Interviewer: What chemical problem does this site pose?

Designer: It combines a strand whose backbone needs hydrogen-bond partners with greasy side chains, on that strand and a nearby helix, that need covering. The target is a glycosyltransferase subfamily 4-like N-terminal domain-containing protein from Mycobacteriaceae, possibly just one domain of it. All structures and binding effects here are computed, not measured.

Interviewer: The target sequence is: MRVAIVAESFLPNVNGVSNSVLRILEHLRRTGHEALVIAPDNPPGEPRADRLHDGVRVHRVPARMFPR

The starting nanobody, numbered sequentially rather than by an antibody scheme, is: QVQLQESGGGLVQAGGSLTLSCAVSGLISSINAVGWFRQAPGKEREFVAAINWGARILYYTDSVKGRFTISRDNAKNTVFLQMNSLKPEDTAVYYCAALTSDDLGGVLDAKDYDYWGQGTQVTVSS

Modelled complex:
Amino acid sequence: MRVAIVAESFLPNVNGVSNSVLRILEHLRRTGHEALVIAPDNPPGEPRADRLHDGVRVHRVPARMFPR
Amino acid sequence: QVQLQESGGGLVQAGGSLTLSCAVSGLISSINAVGWFRQAPGKEREFVAAINWGARILYYTDSVKGRFTISRDNAKNTVFLQMNSLKPEDTAVYYCAALTSDDLGGVLDAKDYDYWGQGTQVTVSS
């Protein structure tokens, strides 16, 4: 199955949310699911965040796109 | 000790919209995720979308990505599924369910959910 995962935080930030997403990706990989991560990019003025993590595509969006 | 009640189903024309609601009651502190599943006639129950309770991580099966939005209202312990651009193939009974296990790796698998609602019918006509 293909699954989109939308998270308000992902690498390079390391916190509870990004760690949870990493564990979920490991489970999906073990069970043969494909994943797309949708997460914020780095703040303006910083290098762009990576768009690939361990073979998983990461679609970066402006941080304002996430509800609070 | 968790109860779930779906509402908002109905008949809608293709291209239309519906909002499903899942009212959650009982031992709310035990919930780690709420998911929506659907079952069409003659098919097995399939994953649609889910939301983690703590970290606010959203999951969508690819066929509903960009059309459906899962959200929750913490004040009312209600989870919503906003369904836009509906297609006849979205026709199914929709169930909400609660995952109480700490292993969120099971969020996609119906068999890992401990508590289920009774379902609400969504019918999309062409």

How do they meet?

Designer: Binder Leu58, Tyr60 and Asp62 pair backbone to backbone with target Val6, Ala4 and Arg2. Binder Ile57 and Tyr59 in CDR2, and Leu108 in CDR3, lie against largely nonpolar surfaces. This is our first template, meaning the best design so far, on which each mutation is made.

Interviewer: What does N52H do in CDR2?

Designer: Predicted binding is about the same. Histidine, like asparagine, only grazes target Ile24, and the template stays.

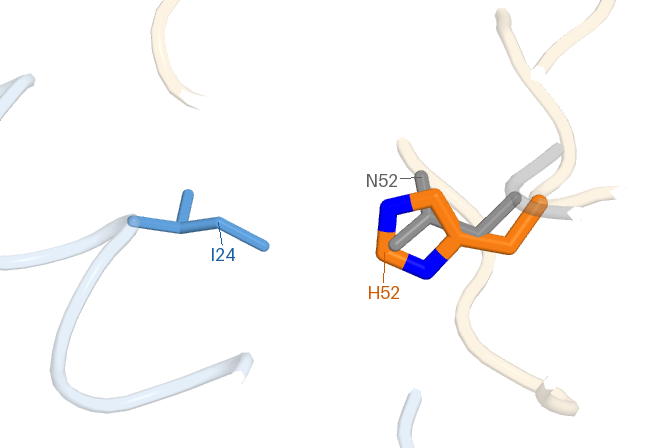
N52H beside target Ile24, with the old side chain gray, the new one orange and target residues blue. Each close-up shows one of several predicted models, with close polar atoms joined by dashes; the text goes by what most predictions agree on, which may be fewer bonds.

Interviewer: And D109T, in CDR3?

Designer: It is expected to bind about as well. Aspartate brushes target His27 and threonine has no lasting contact, so this charge seems dispensable.

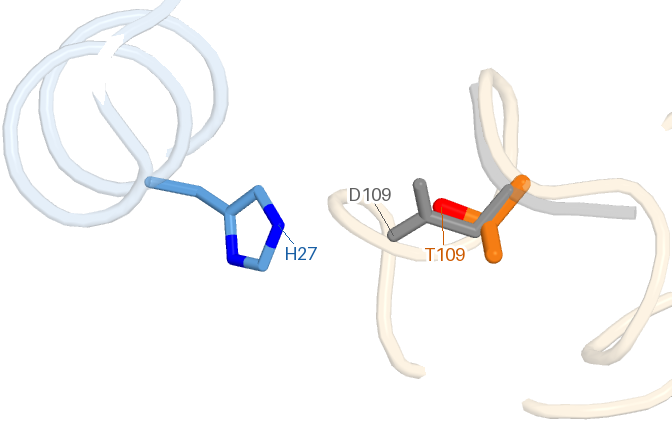
D109T with target His27.

Interviewer: What about L108Y, next door?

Designer: That design is expected to be a much weaker binder. Leucine nestles among target Met1, Val3, Leu28 and His33, whereas the tyrosine variant has no reliable placement. A larger side chain with a polar tip may suit this patch poorly.

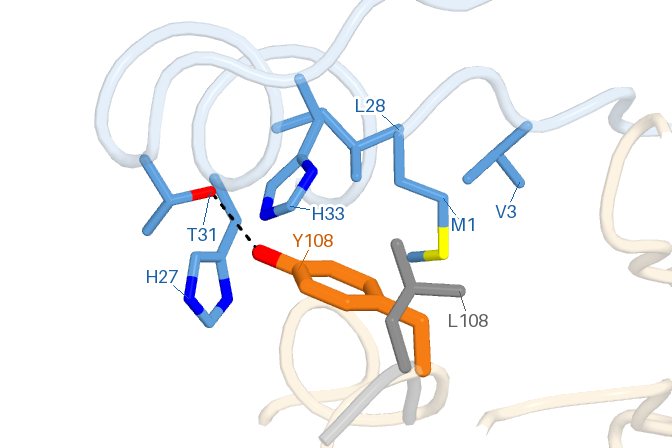
L108Y with target Met1, Val3, Leu28 and His33.

Interviewer: How does L108D compare with the template?

Designer: It is predicted to bind far more weakly. Its pose is uncertain, but putting a charge among leucine's mostly greasy partners would probably cost both packing and hydration.

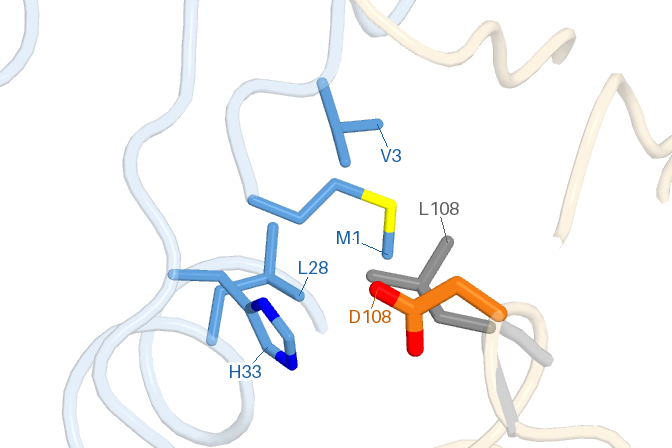
L108D overlaid on the template's pose, with target Met1, Val3, Leu28 and His33.

Interviewer: What happens with A55N in CDR2?

Designer: Much weaker binding is predicted. Alanine lightly touches target Glu8 and Val17, and asparagine gives no dependable pose. There may be too little room for an amide.

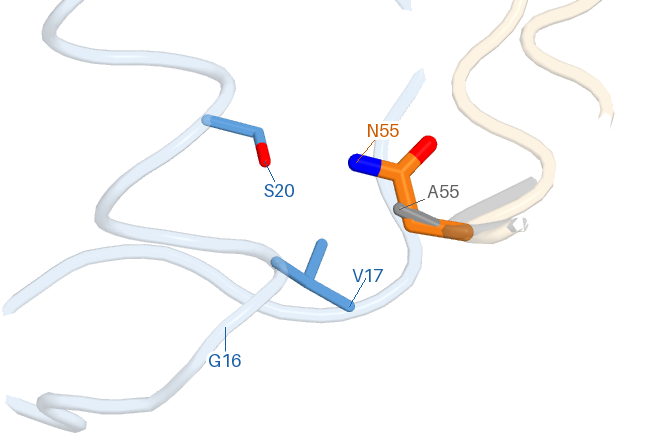
A55N overlaid on the template's pose, with target Gly16, Val17 and Ser20.

Interviewer: And L58V, further along CDR2?

Designer: It is expected to be a weaker binder. Valine keeps leucine's backbone hydrogen bond and packing with target Val6, so the contacts don't explain the loss. The shorter side chain may cover its partner less well.

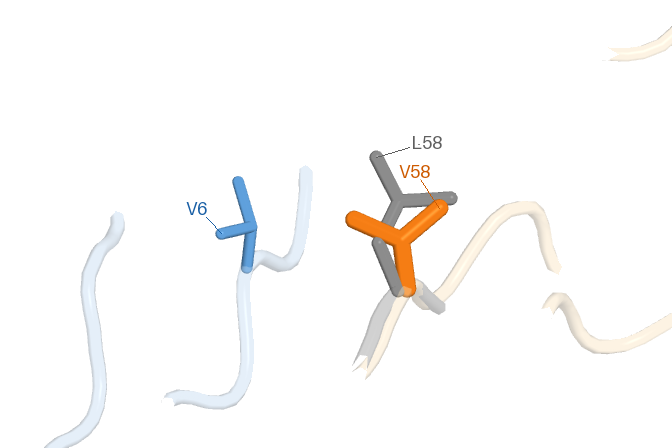
L58V with target Val6.

Interviewer: What does L108F give?

Designer: Predicted binding hardly changes, so leucine stays. Phenylalanine retains target Met1, Val3 and Leu28 and trades His33 for Ile24, which binder Ile57 stops touching. Since a ring is tolerated, tyrosine's hydroxyl looks like its liability.

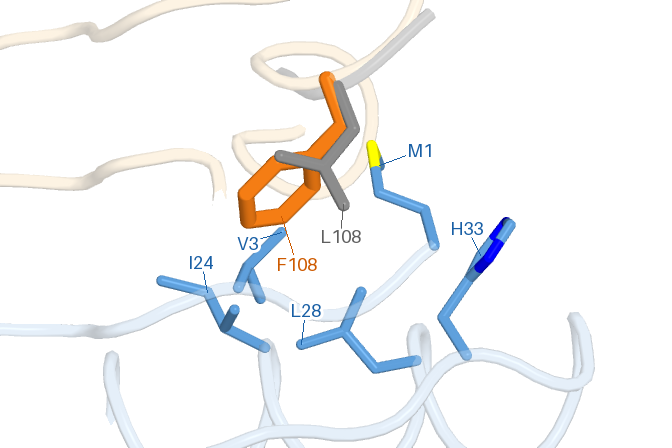
L108F with target Met1, Val3, Ile24, Leu28 and His33.

Interviewer: How about R56Y in CDR2?

Designer: It is expected to bind much like the template. Arginine hydrogen-bonds to target Pro67's backbone and rests against Arg68. Tyrosine instead bonds through its backbone to target Glu8 and packs against Glu8, Phe66 and Pro67. Binder Ile57 loses target Ile24 and binder Leu108 loses target His33, perhaps offsetting the gains.

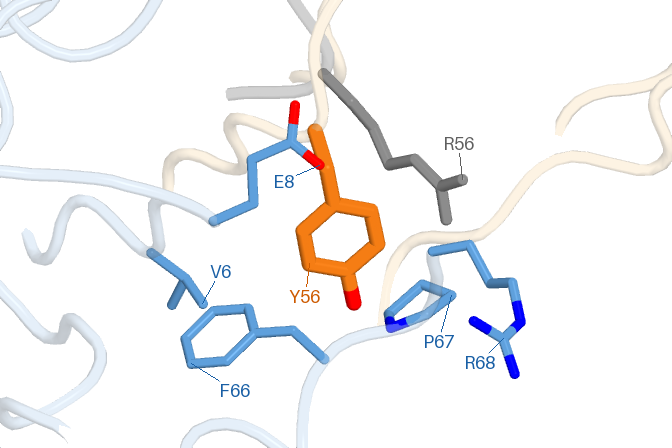
R56Y with target Glu8, Phe66, Pro67 and Arg68.

Interviewer: And A55W?

Designer: This design is predicted to bind far more weakly. No trustworthy pose emerges. As with asparagine, the likely trouble is bulk where alanine just meets target Glu8 and Val17.

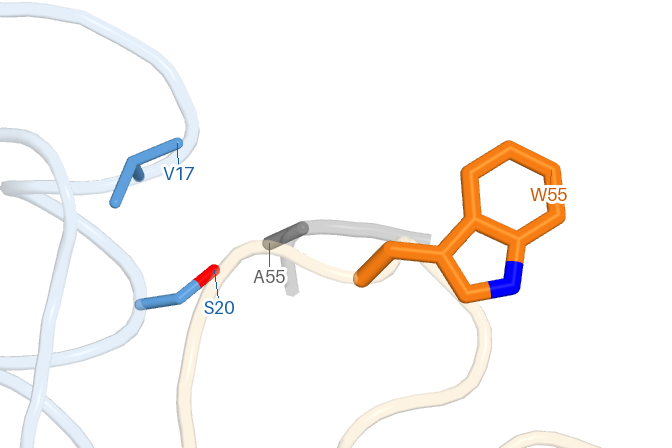
A55W overlaid on the template's pose, with target Val17 and Ser20.

Interviewer: What does N52I do?

Designer: A much weaker binder is expected, with no settled pose. Asparagine's faint contact with target Ile24 doesn't explain that. Histidine is tolerated, so the loop may need polarity here, or dislike branching near its backbone.

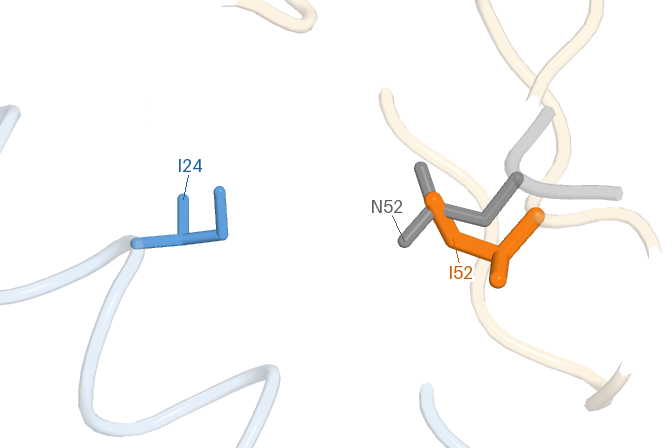
N52I with target Ile24.

Interviewer: What about A55S?

Designer: It is predicted to bind more tightly and becomes the template. Serine skims target Glu8 and Val17 just as alanine does. Elsewhere, binder Leu104 gains target Arg23 while binder Ile57 loses target Ile24. The cause is unclear, though serine may add useful polarity while remaining small enough to fit.

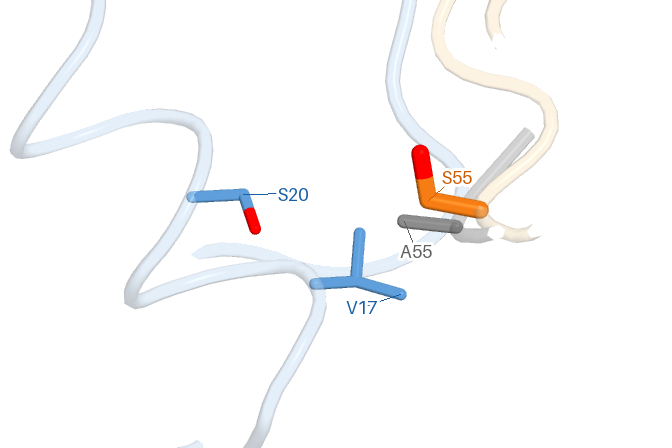
A55S with target Val17 and Ser20.

Interviewer: How does Y59F fare, in CDR2?

Designer: It is expected to be a stronger binder, making A55S+Y59F the template. The ring still lies against target Ile5 and Ile24, nonpolar partners that plausibly prefer it without a hydroxyl. Binder Ile57 regains target Ile24, binder Leu104 moves from target Arg23 to Ile24, and binder Asp103 hydrogen-bonds to target His27. Those shifts may contribute too.

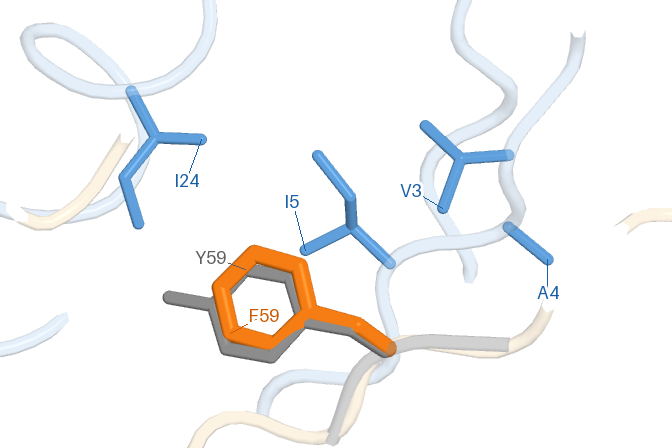
Y59F with target Val3, Ala4, Ile5 and Ile24.

Interviewer: And L108Y on this template?

Designer: It is predicted to bind much more weakly. Tyrosine keeps target Met1, Leu28 and His33 and hydrogen-bonds to His27 and Thr31, but loses Val3, which binder Phe59 picks up. Target His27 also exchanges its bond to binder Asp103 for one to the backbone of binder Gly105. The new hydrogen bonds apparently cannot replace leucine's fit.

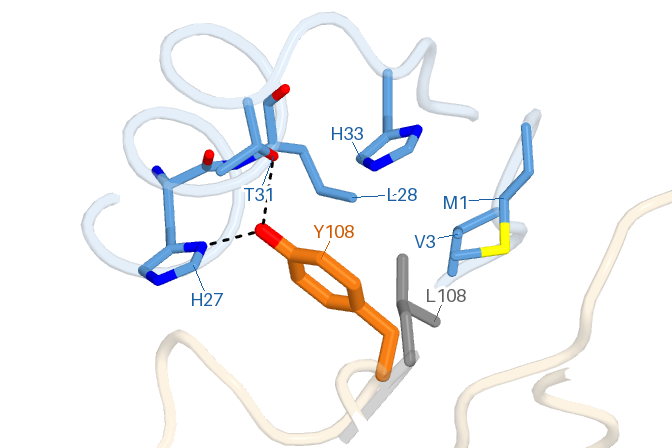
L108Y with target Met1, Val3, His27, Leu28, Thr31 and His33.

Interviewer: What comes of I57Y in CDR2?

Designer: That design is expected to be a far weaker binder. Isoleucine fits against Val17, Val21 and Ile24 on the target helix, while the variant cannot be placed with confidence. A long, polar-tipped ring probably overfills that space.

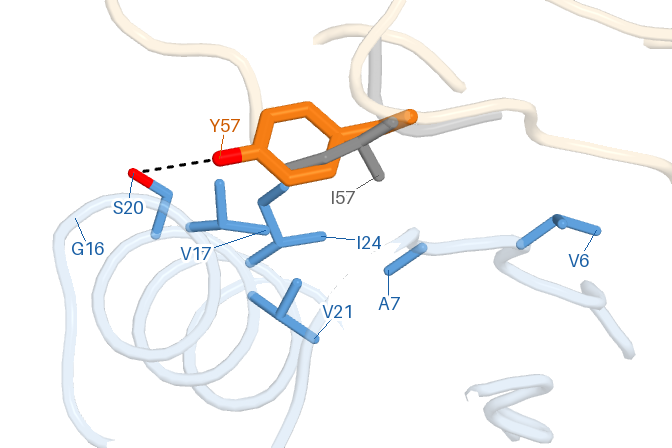
I57Y with target Val17, Ser20, Val21 and Ile24.

Interviewer: And D112G in CDR3?

Designer: Expected binding is essentially unchanged, as is the template. Neither residue holds a contact with the target.

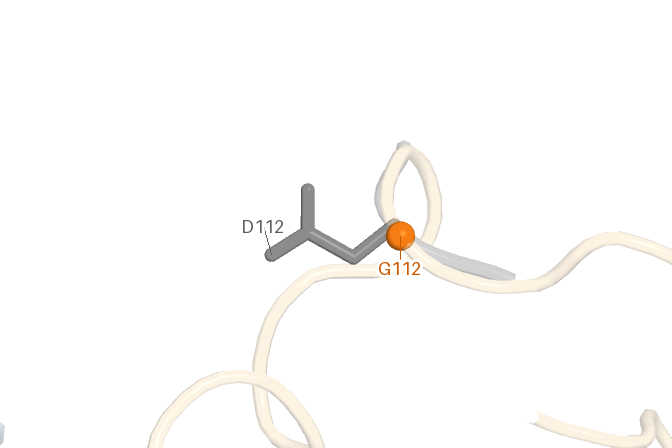
D112G, with no target residue near enough to draw.

Interviewer: What does R56L do?

Designer: It is predicted to bind about equally well. In this template, arginine forms a salt bridge with target Glu8. Leucine replaces that with packing against target Glu8 and Arg68, seemingly an even trade.

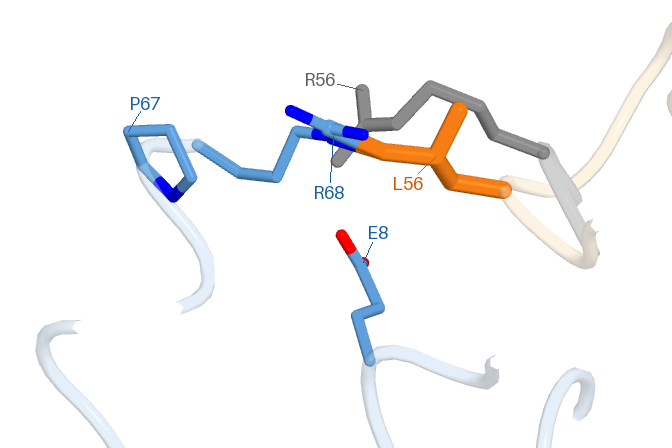
R56L with target Glu8, Pro67 and Arg68.

Interviewer: And R56T?

Designer: This design is predicted to bind more tightly, and the mutation joins the template. Threonine gives up the salt bridge, pairs its backbone with target Glu8's, and packs against target Glu8 and Val17. That plausibly extends the strand pairing. Tyrosine makes the same backbone bond on the starting template without benefit, so threonine's compact, strand-favoring shape may also matter.

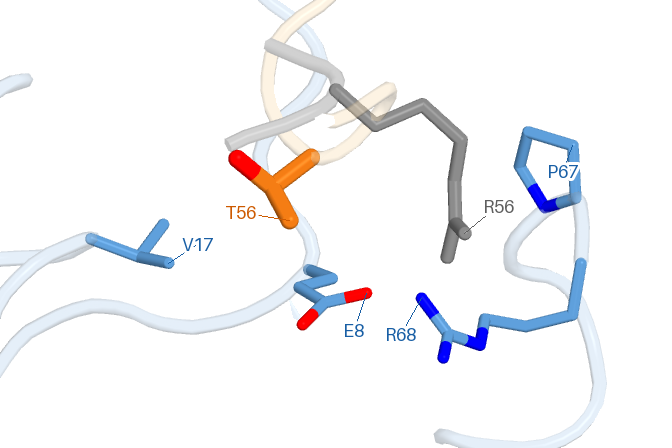
R56T with target Glu8, Val17, Pro67 and Arg68.

Interviewer: What about G106N in CDR3?

Designer: Predicted binding stays level, so glycine remains. Both residues make only glancing contact with target His27.

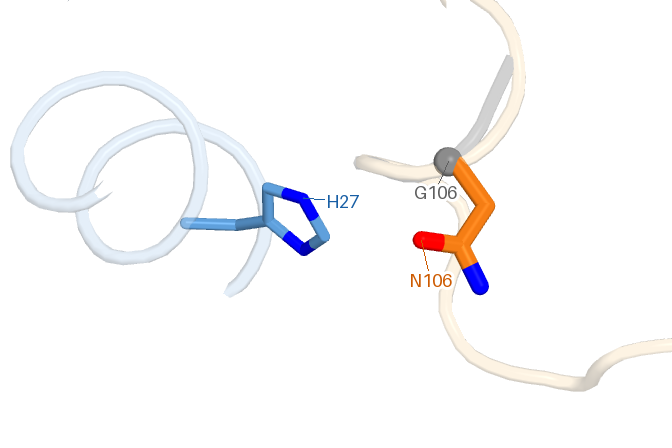
G106N with target His27.

Interviewer: Which design is best overall?

Designer: A55S+R56T+Y59F, which is predicted to bind far more tightly than the start, with a confidently modelled interface.

Its sequence is: QVQLQESGGGLVQAGGSLTLSCAVSGLISSINAVGWFRQAPGKEREFVAAINWGSTILFYTDSVKGRFTISRDNAKNTVFLQMNSLKPEDTAVYYCAALTSDDLGGVLDAKDYDYWGQGTQVTVSS

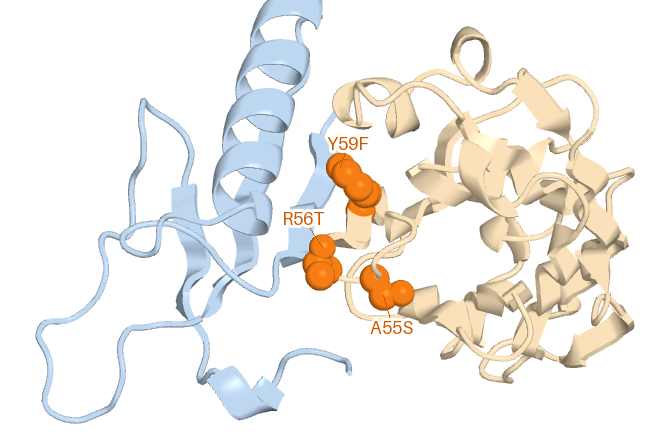
The final complex, with the target pale blue, the binder pale orange and the A55S+R56T+Y59F side chains as orange spheres.

Interviewer: What does this target want from a binder?

Designer: The predictions favor backbone pairing flanked by well-fitted nonpolar side chains. Binder Thr56, Leu58, Tyr60 and Asp62 pair with target Glu8, Val6, Ala4 and Arg2, with threonine preferred at 56 and leucine over valine at 58. Binder Ile57 and Leu104 cover the target helix, and binder Asp103 bonds to its His27. A plain phenyl ring is favored at binder position 59, leucine or phenylalanine at 108, and a small residue, preferably serine, at 55.

They disfavor asparagine or tryptophan at binder position 55, isoleucine at 52, tyrosine at 57, and tyrosine or aspartate at 108. The mutations at the peripheral positions 106, 109 and 112 make little predicted difference.